Side-chain swaps in a minibinder against a halobacterial universal stress protein

Target sequence: MYDRILVPTDGSAGTDETLDHALHIAADNDATVHALYVVDRRLYLAADEDTQDDVIATLEEEGDAALSAAETAGANAGVEIVRERREGIPHTEITSYAEEIDADLVAMGTHGRTGRDRVASLGSVTERVVERVGRPTLVVDIGDDEE

Starting binder sequence: RVTPDQILAEARRHGIPASAELLDPDDPARARIYLWLEQATLIQVANTRRELRGIKERLDRERDQILRMLRRPR

Here is the predicted structure of the unmutated complex.
Amino acid sequence: MYDRILVPTDGSAGTDETLDHALHIAADNDATVHALYVVDRRLYLAADEDTQDDVIATLEEEGDAALSAAETAGANAGVEIVRERREGIPHTEITSYAEEIDADLVAMGTHGRTGRDRVASLGSVTERVVERVGRPTLVVDIGDDEE
Amino acid sequence: RVTPDQILAEARRHGIPASAELLDPDDPARARIYLWLEQATLIQVANTRRELRGIKERLDRERDQILRMLRRPR
């Protein structure tokens, strides 16, 4: 039984495709989708101290836009969206939030090929989430057309 | 006693391609299990025999739901 599906929007390419896949699953199961945006501390700490506030504001704007788009997509699919914003290291915040909500599934995207090739090129955030989250992770191929 | 090979055999019986990666050559209960099709892969790590058994039981109990998650068209 699936009640809560976590869809992180941080650092993942093809968030729209991953979200669409998760929404189909959620509609099938009457599940709620949690859209999580993580303000990546590593991105703004790498910036000059004089520009860190500007970088943070840009990241927050991008996050708000992504979460609003997720709410619209959920409404169009008849699926409830719970939006959540965190700041920190993406894989840490994703696994912490998944435990907080007792997520039944985490859905993430990746560029790749089928089978073994897809899993060999997961990317560091997805790899660390898979290793630590203690629940199933659906990895969705986001295709070649947009990249 | 459940092993990764038994999970792979169960997935094959259900028509779900699967593979496993041993995380410790001396402890076959520590494994990453992959259930995959054309555009999606379901991945779960087991670190204990209990967790590995749970994966197999879920595969057995939820076969049709897992197939739908891996195949659902957009």

The target was a universal stress protein from Halobacteria, and the binder had 74 residues. The site centered on the target's strand from Thr137 to Asp141, which paired through backbone hydrogen bonds with the binder's third strand and the loop before it. On one side, the binder's second strand met target Gly115, Val119, Glu127 and Val130. On the other, its second helix lay against target Tyr2, Ile25, Asp28 and Pro136. All structures and changes in binding were computed, and none was measured experimentally.

Each trial made one swap in the baseline, the best design up to that point. Trial 1 changed arginine 58, which rested against target Pro136 from the binder's second helix, to glycine. The swap was computed to be unfavorable, and the binder could not be placed with confidence. Glycine probably both removed the packing and loosened the helix.

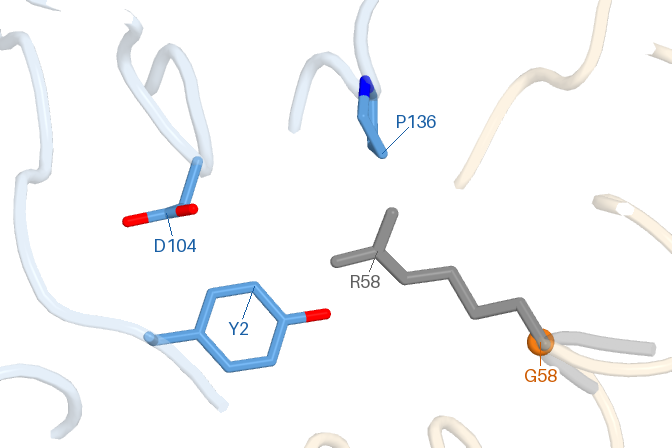
Arginine 58 (gray) to glycine (orange), overlaid on the baseline pose, with target Tyr2, Asp104 and Pro136 in blue. In every panel, a dashed line is a polar contact in that particular model; only those that persist from model to model count as bonds in the text.

Trial 2 changed leucine 37, in the second strand, to glutamate. The leucine's backbone had hydrogen-bonded to target Arg118. The result was computed to be strongly unfavorable, with no reliable bound arrangement. A backbone bond needs no particular side chain, so the charge may instead have disturbed the binder's own packing.

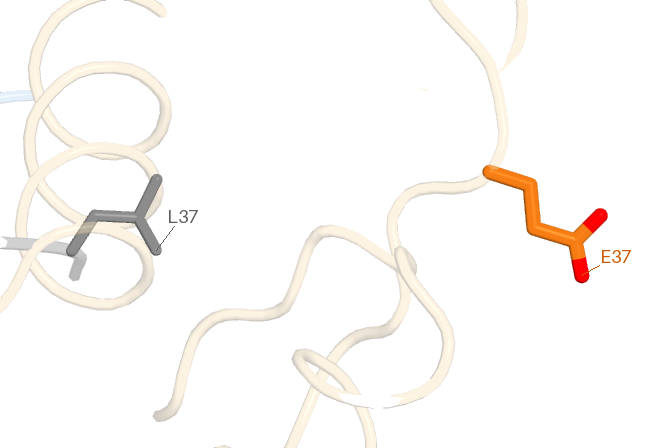
Leucine 37 to glutamate, overlaid on the baseline pose, with no target residue near enough to draw.

In trial 3, glutamine 39 became proline in the loop between the second and third strands, where its backbone had bonded to that of target Asp141. This was computed to be strongly favorable, and Pro39 entered the baseline. The proline lay against target His21 and its backbone bonded to target Arg118. Binder Leu37 and Glu38 gave up their backbone bonds to that arginine, while Glu38 gained a salt bridge to it. The rigid ring plausibly held the loop in a shape suited to the site.

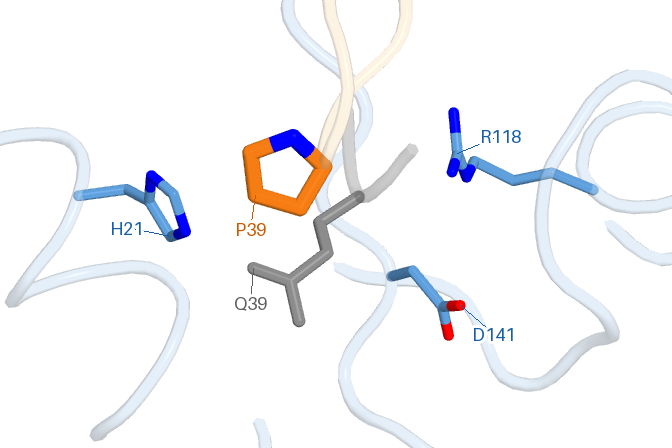
Glutamine 39 to proline, with target His21, Arg118 and Asp141.

Trial 4 changed leucine 37, now only grazing target Leu138, to phenylalanine. The effect was computed to be strongly unfavorable, and the binder's placement became uncertain. Hydrophobicity alone was apparently insufficient, perhaps because the ring was too bulky.

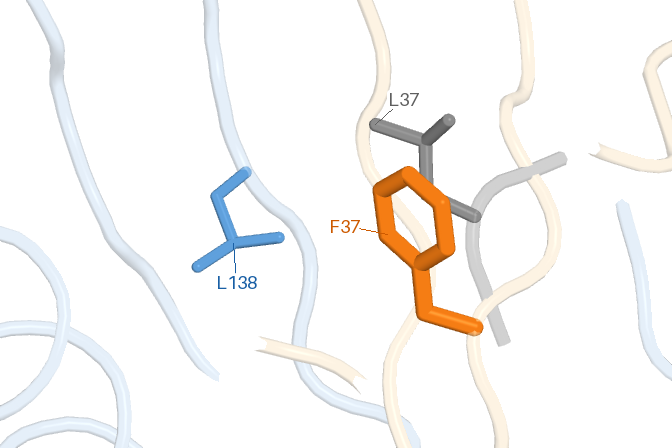
Leucine 37 to phenylalanine, with target Leu138.

Trial 5 changed the same leucine 37 to glycine, removing the side chain beside target Leu138. It was computed to be strongly unfavorable and gave no dependable complex. Such a light contact hardly explained the losses with charged, larger and smaller replacements, suggesting that Leu37 supported the binder's own strand and loop.

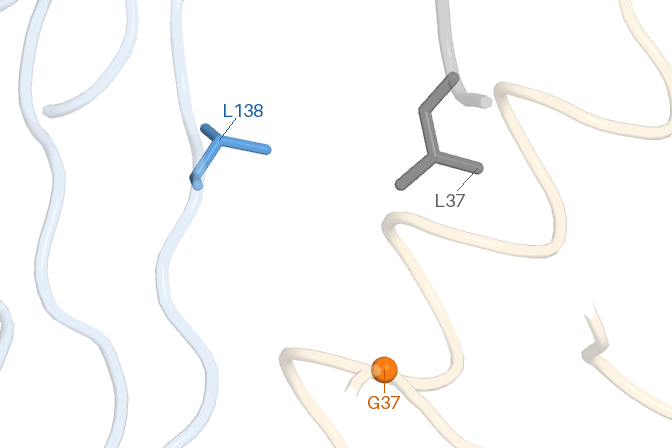
Leucine 37 to glycine, overlaid on the baseline pose, with target Leu138.

Alanine 40, at the start of the third strand, sat against target Leu138 and Val140, and trial 6 changed it to aspartate. The swap was computed to be strongly unfavorable, leaving the binding mode unresolved. Burying a carboxylate against these nonpolar side chains was probably costly.

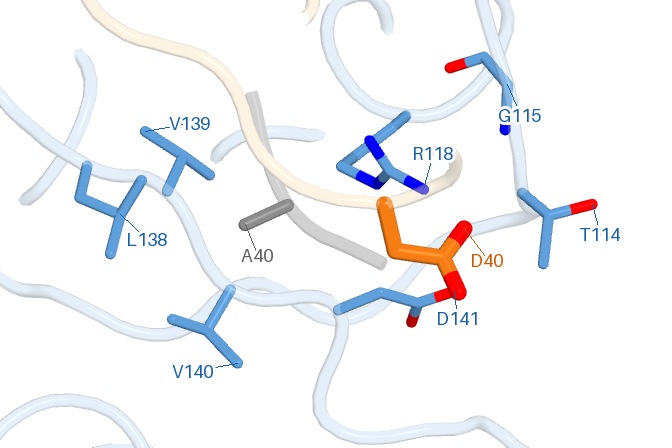
Alanine 40 to aspartate, overlaid on the baseline pose, with target residues including Arg118, Leu138 and Val140.

Trial 7 changed alanine 40 to valine at the same nonpolar patch. Valine was computed to be strongly unfavorable. It touched target His21 and Leu138 but no longer Val140. Binder Tyr34 and Trp36 both lost target Val119, and Trp36 also lost Arg116, although contacts appeared elsewhere, including binder Ile43 with target Leu122. Together with aspartate, this suggested room for little more than a methyl group.

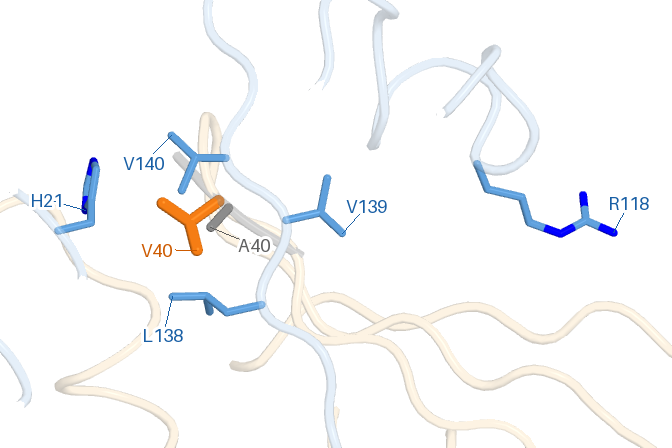
Alanine 40 to valine, with target residues including His21, Leu138 and Val140.

Trial 8 changed arginine 58, beside target Pro136, to phenylalanine. This was computed to be roughly neutral and was not kept. The ring retained Pro136 and reached target Tyr2, while binder Glu62 lost its hydrogen bond to Tyr2 and binder Arg32 lost contact with target Val130. Given the glycine result, bulk seemed to matter more than charge here.

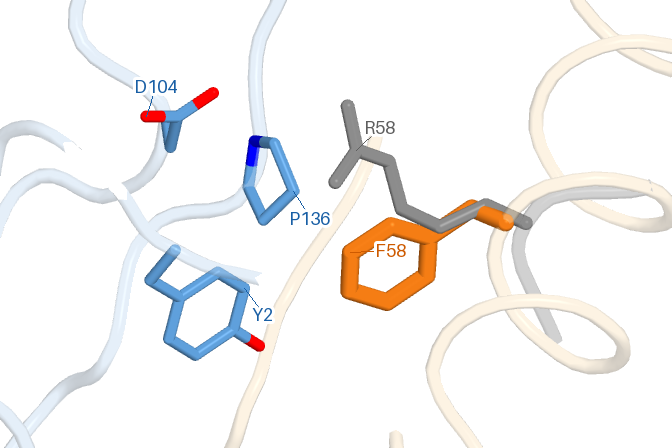
Arginine 58 to phenylalanine, with target Tyr2, Asp104 and Pro136.

In trial 9, glutamate 62 of the second helix, which touched and hydrogen-bonded to target Tyr2, became asparagine. The swap was computed to be favorable, and Asn62 joined Pro39 in the baseline. It stayed against Tyr2 but bonded to the backbone of target Met1. Binder Gln44 regained target Arg135, and binder Met69 reached target Leu138. A shorter, neutral side chain may have let the helix settle better against the target's amino terminus.

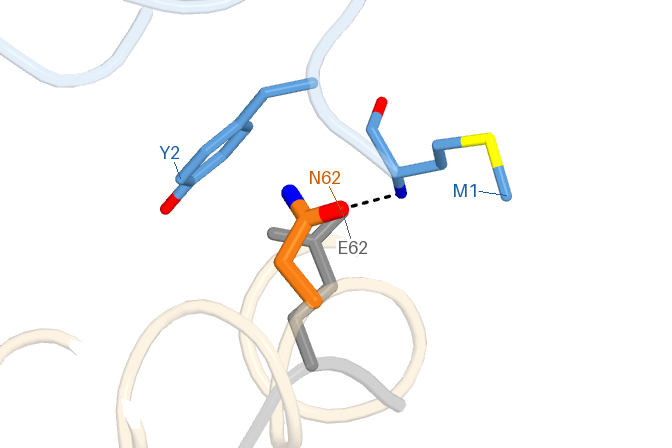
Glutamate 62 to asparagine, with target Met1 and Tyr2.

Trial 10 changed alanine 46, a third-strand residue with no persistent target contact, to proline. It was computed to be strongly unfavorable. Proline made no lasting contact either, but the binder shifted, separating its Gln44, Asn62 and Met69 from target Arg135, Tyr2 and Leu138, respectively. Lacking an amide hydrogen and restricting the backbone, proline probably distorted the strand.

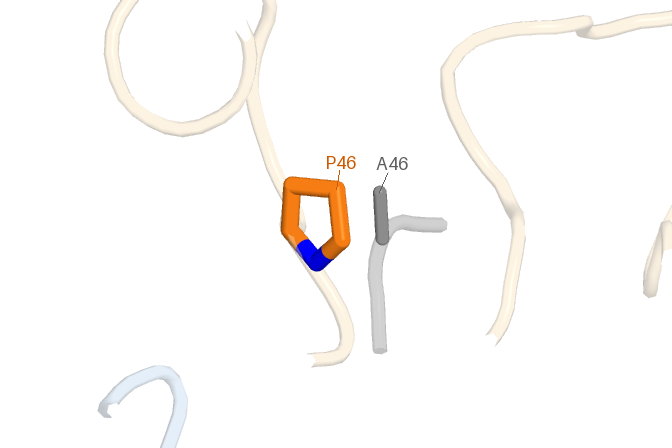
Alanine 46 to proline, with no target residue near enough to draw.

Trial 11 changed glutamate 38 to aspartate. From the loop, the glutamate had formed a salt bridge with target Arg118 and a hydrogen bond to the backbone of Gly115. The shortening was computed to be strongly unfavorable, and no trustworthy placement emerged. With the charge unchanged, lost reach was the likely cause.

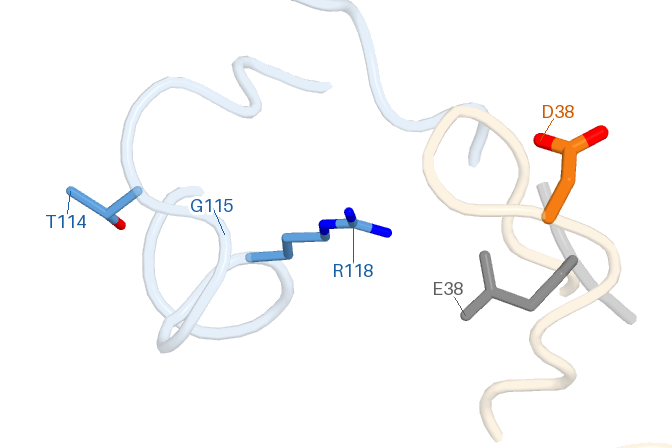
Glutamate 38 to aspartate, with target Thr114, Gly115 and Arg118.

Tryptophan 36, in the second strand, covered target Gly115, Arg116 and Val119. Changing it to asparagine in trial 12 was computed to be strongly unfavorable, with no well-defined complex. A small polar amide presumably could not replace the broad surface of the indole ring.

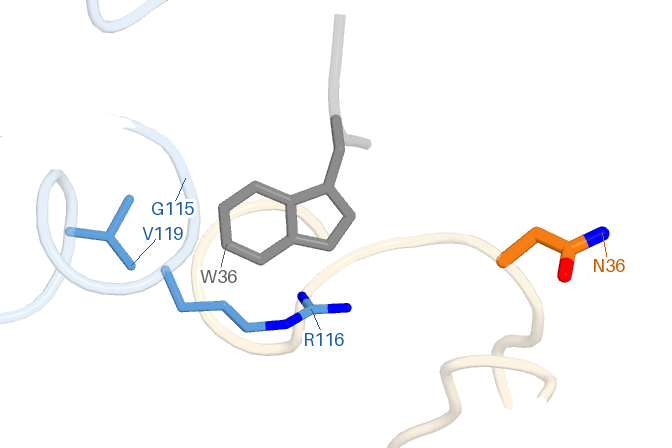
Tryptophan 36 to asparagine, overlaid on the baseline pose, with target Gly115, Arg116 and Val119.

Trial 13 changed arginine 32, which formed salt bridges from the second strand to target Glu127 and Glu131, to methionine. The outcome was computed to be strongly unfavorable. Methionine only brushed target Val130, the binder moved, and its Met69 lost target Leu138. The charge pairing had probably anchored this edge of the interface.

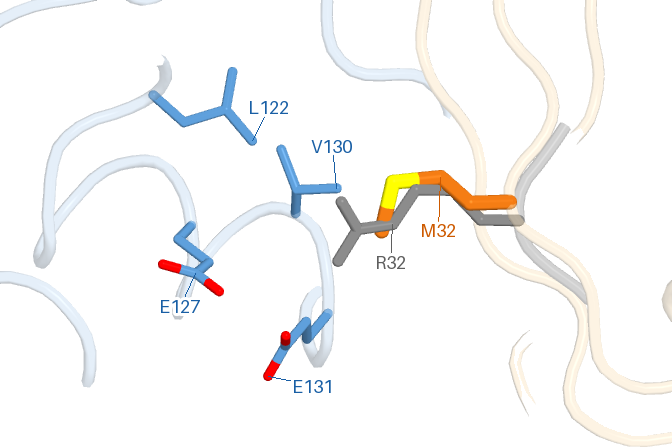
Arginine 32 to methionine, with target Leu122, Glu127, Val130 and Glu131.

In trial 14, serine 19 of the first strand, hydrogen-bonded to target Arg116, became glutamate. The swap was computed to be about neutral, so the baseline stood. Glutamate found no stable partner on the target despite the nearby arginine, implying that the serine's bond contributed little.

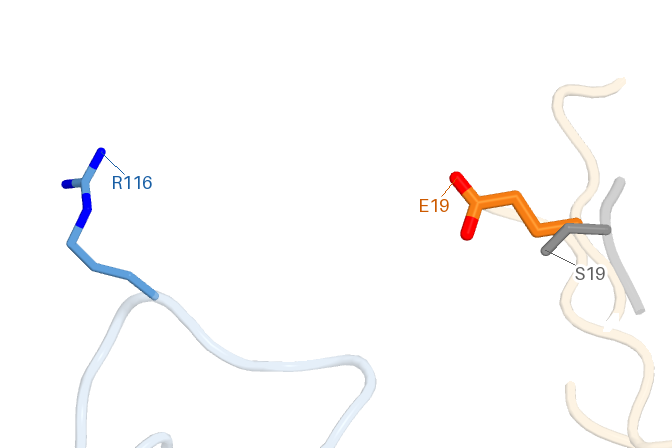
Serine 19 to glutamate, with target Arg116.

Trial 15 changed glutamine 44, which lay against target Arg135 and Pro136 from the third strand, to phenylalanine. This was computed to be unfavorable. The ring kept only Pro136, and binder Trp36, Ala40 and Leu42 lost target Val119, Val140 and Pro136, respectively. New hydrogen bonds from the second helix to target Tyr2, His21 and Asn29 apparently did not offset the looser packing along the strands.

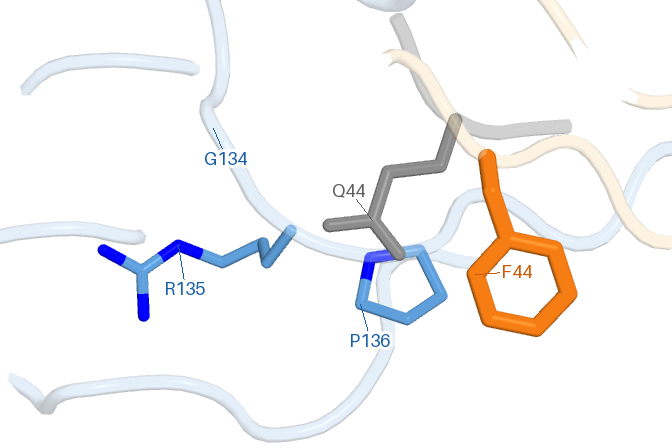
Glutamine 44 to phenylalanine, with target Gly134, Arg135 and Pro136.

Trial 16 changed asparagine 62, the partner of target Met1 and Tyr2, to arginine. The swap was computed to be unfavorable. Yet arginine kept both interactions, packed against Met1 and added a salt bridge to target Asp104, while binder Arg74 paired with target Glu17. The contacts did not explain the loss.

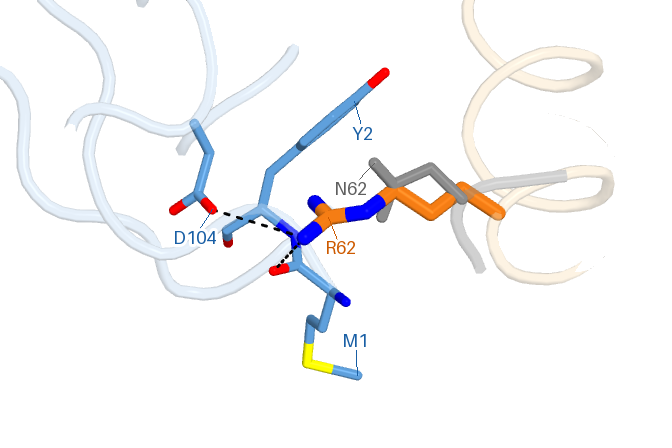
Asparagine 62 to arginine, with target Met1, Tyr2 and Asp104.

In trial 17, glutamine 44, next to target Arg135 and Pro136, became histidine. It was computed to be essentially neutral and was not adopted. Like phenylalanine, histidine kept only Pro136, so the phenylalanine penalty more likely came from disturbed packing elsewhere than from losing Arg135.

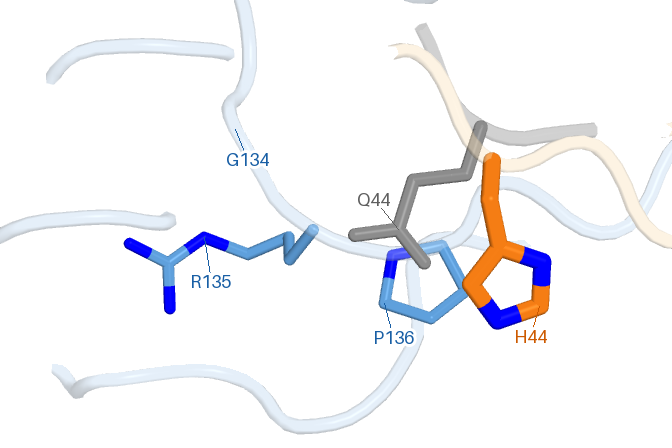
Glutamine 44 to histidine, with target Gly134, Arg135 and Pro136.

Trial 18 changed arginine 68, which formed a salt bridge from the second helix to target Asp28, to phenylalanine. The result was computed to be strongly unfavorable, and the binder's position was left in doubt. An uncharged ring could not keep the bridge, which probably helped to locate the helix.

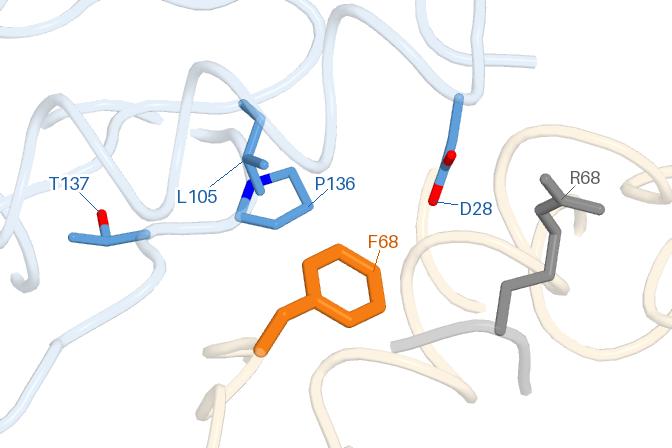
Arginine 68 to phenylalanine, overlaid on the baseline pose, with target Asp28, Leu105, Pro136 and Thr137.

The best design carried two swaps, glutamine 39 to proline and glutamate 62 to asparagine. The pair was computed to be strongly favorable relative to the start, and the interface was predicted with confidence.

Final binder sequence: RVTPDQILAEARRHGIPASAELLDPDDPARARIYLWLEPATLIQVANTRRELRGIKERLDRNRDQILRMLRRPR

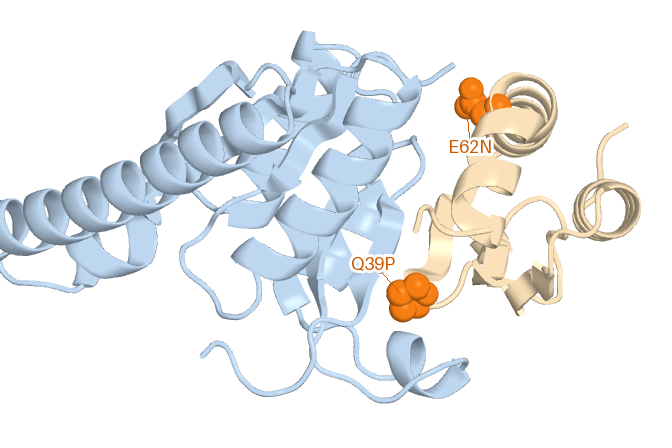
The final complex, with the target in pale blue, the binder in pale orange, and binder Pro39 and Asn62 as orange spheres.

Overall, the predictions favored a binder strand paired with target Thr137 and Val139, with small, nonpolar Ala40 against target Leu138 and Val140. Binder Thr41, Leu42, Ile43 and Val45 completed this central contact but were not varied. The preceding loop did best with rigid Pro39 by target His21 and with Glu38, an acid long enough to reach target Arg118. On the flanks, the predictions favored broad, aromatic Trp36 over target Gly115, Arg116 and Val119, positive Arg32 facing target Glu127 and Glu131, positive Arg68 facing target Asp28, and short, neutral Asn62 beside target Met1 and Tyr2.

The binder tolerated glutamate at position 19, histidine at 44 and phenylalanine at 58 without predicted gain. The predictions argued against enlarging Ala40, shortening Glu38 or Trp36, and removing the charge of Arg32 or Arg68, as well as against glycine at 58, phenylalanine at 44 and arginine at 62. They also favored keeping Leu37 and avoiding proline at 46, positions that made little or no target contact but probably maintained the binder's shape.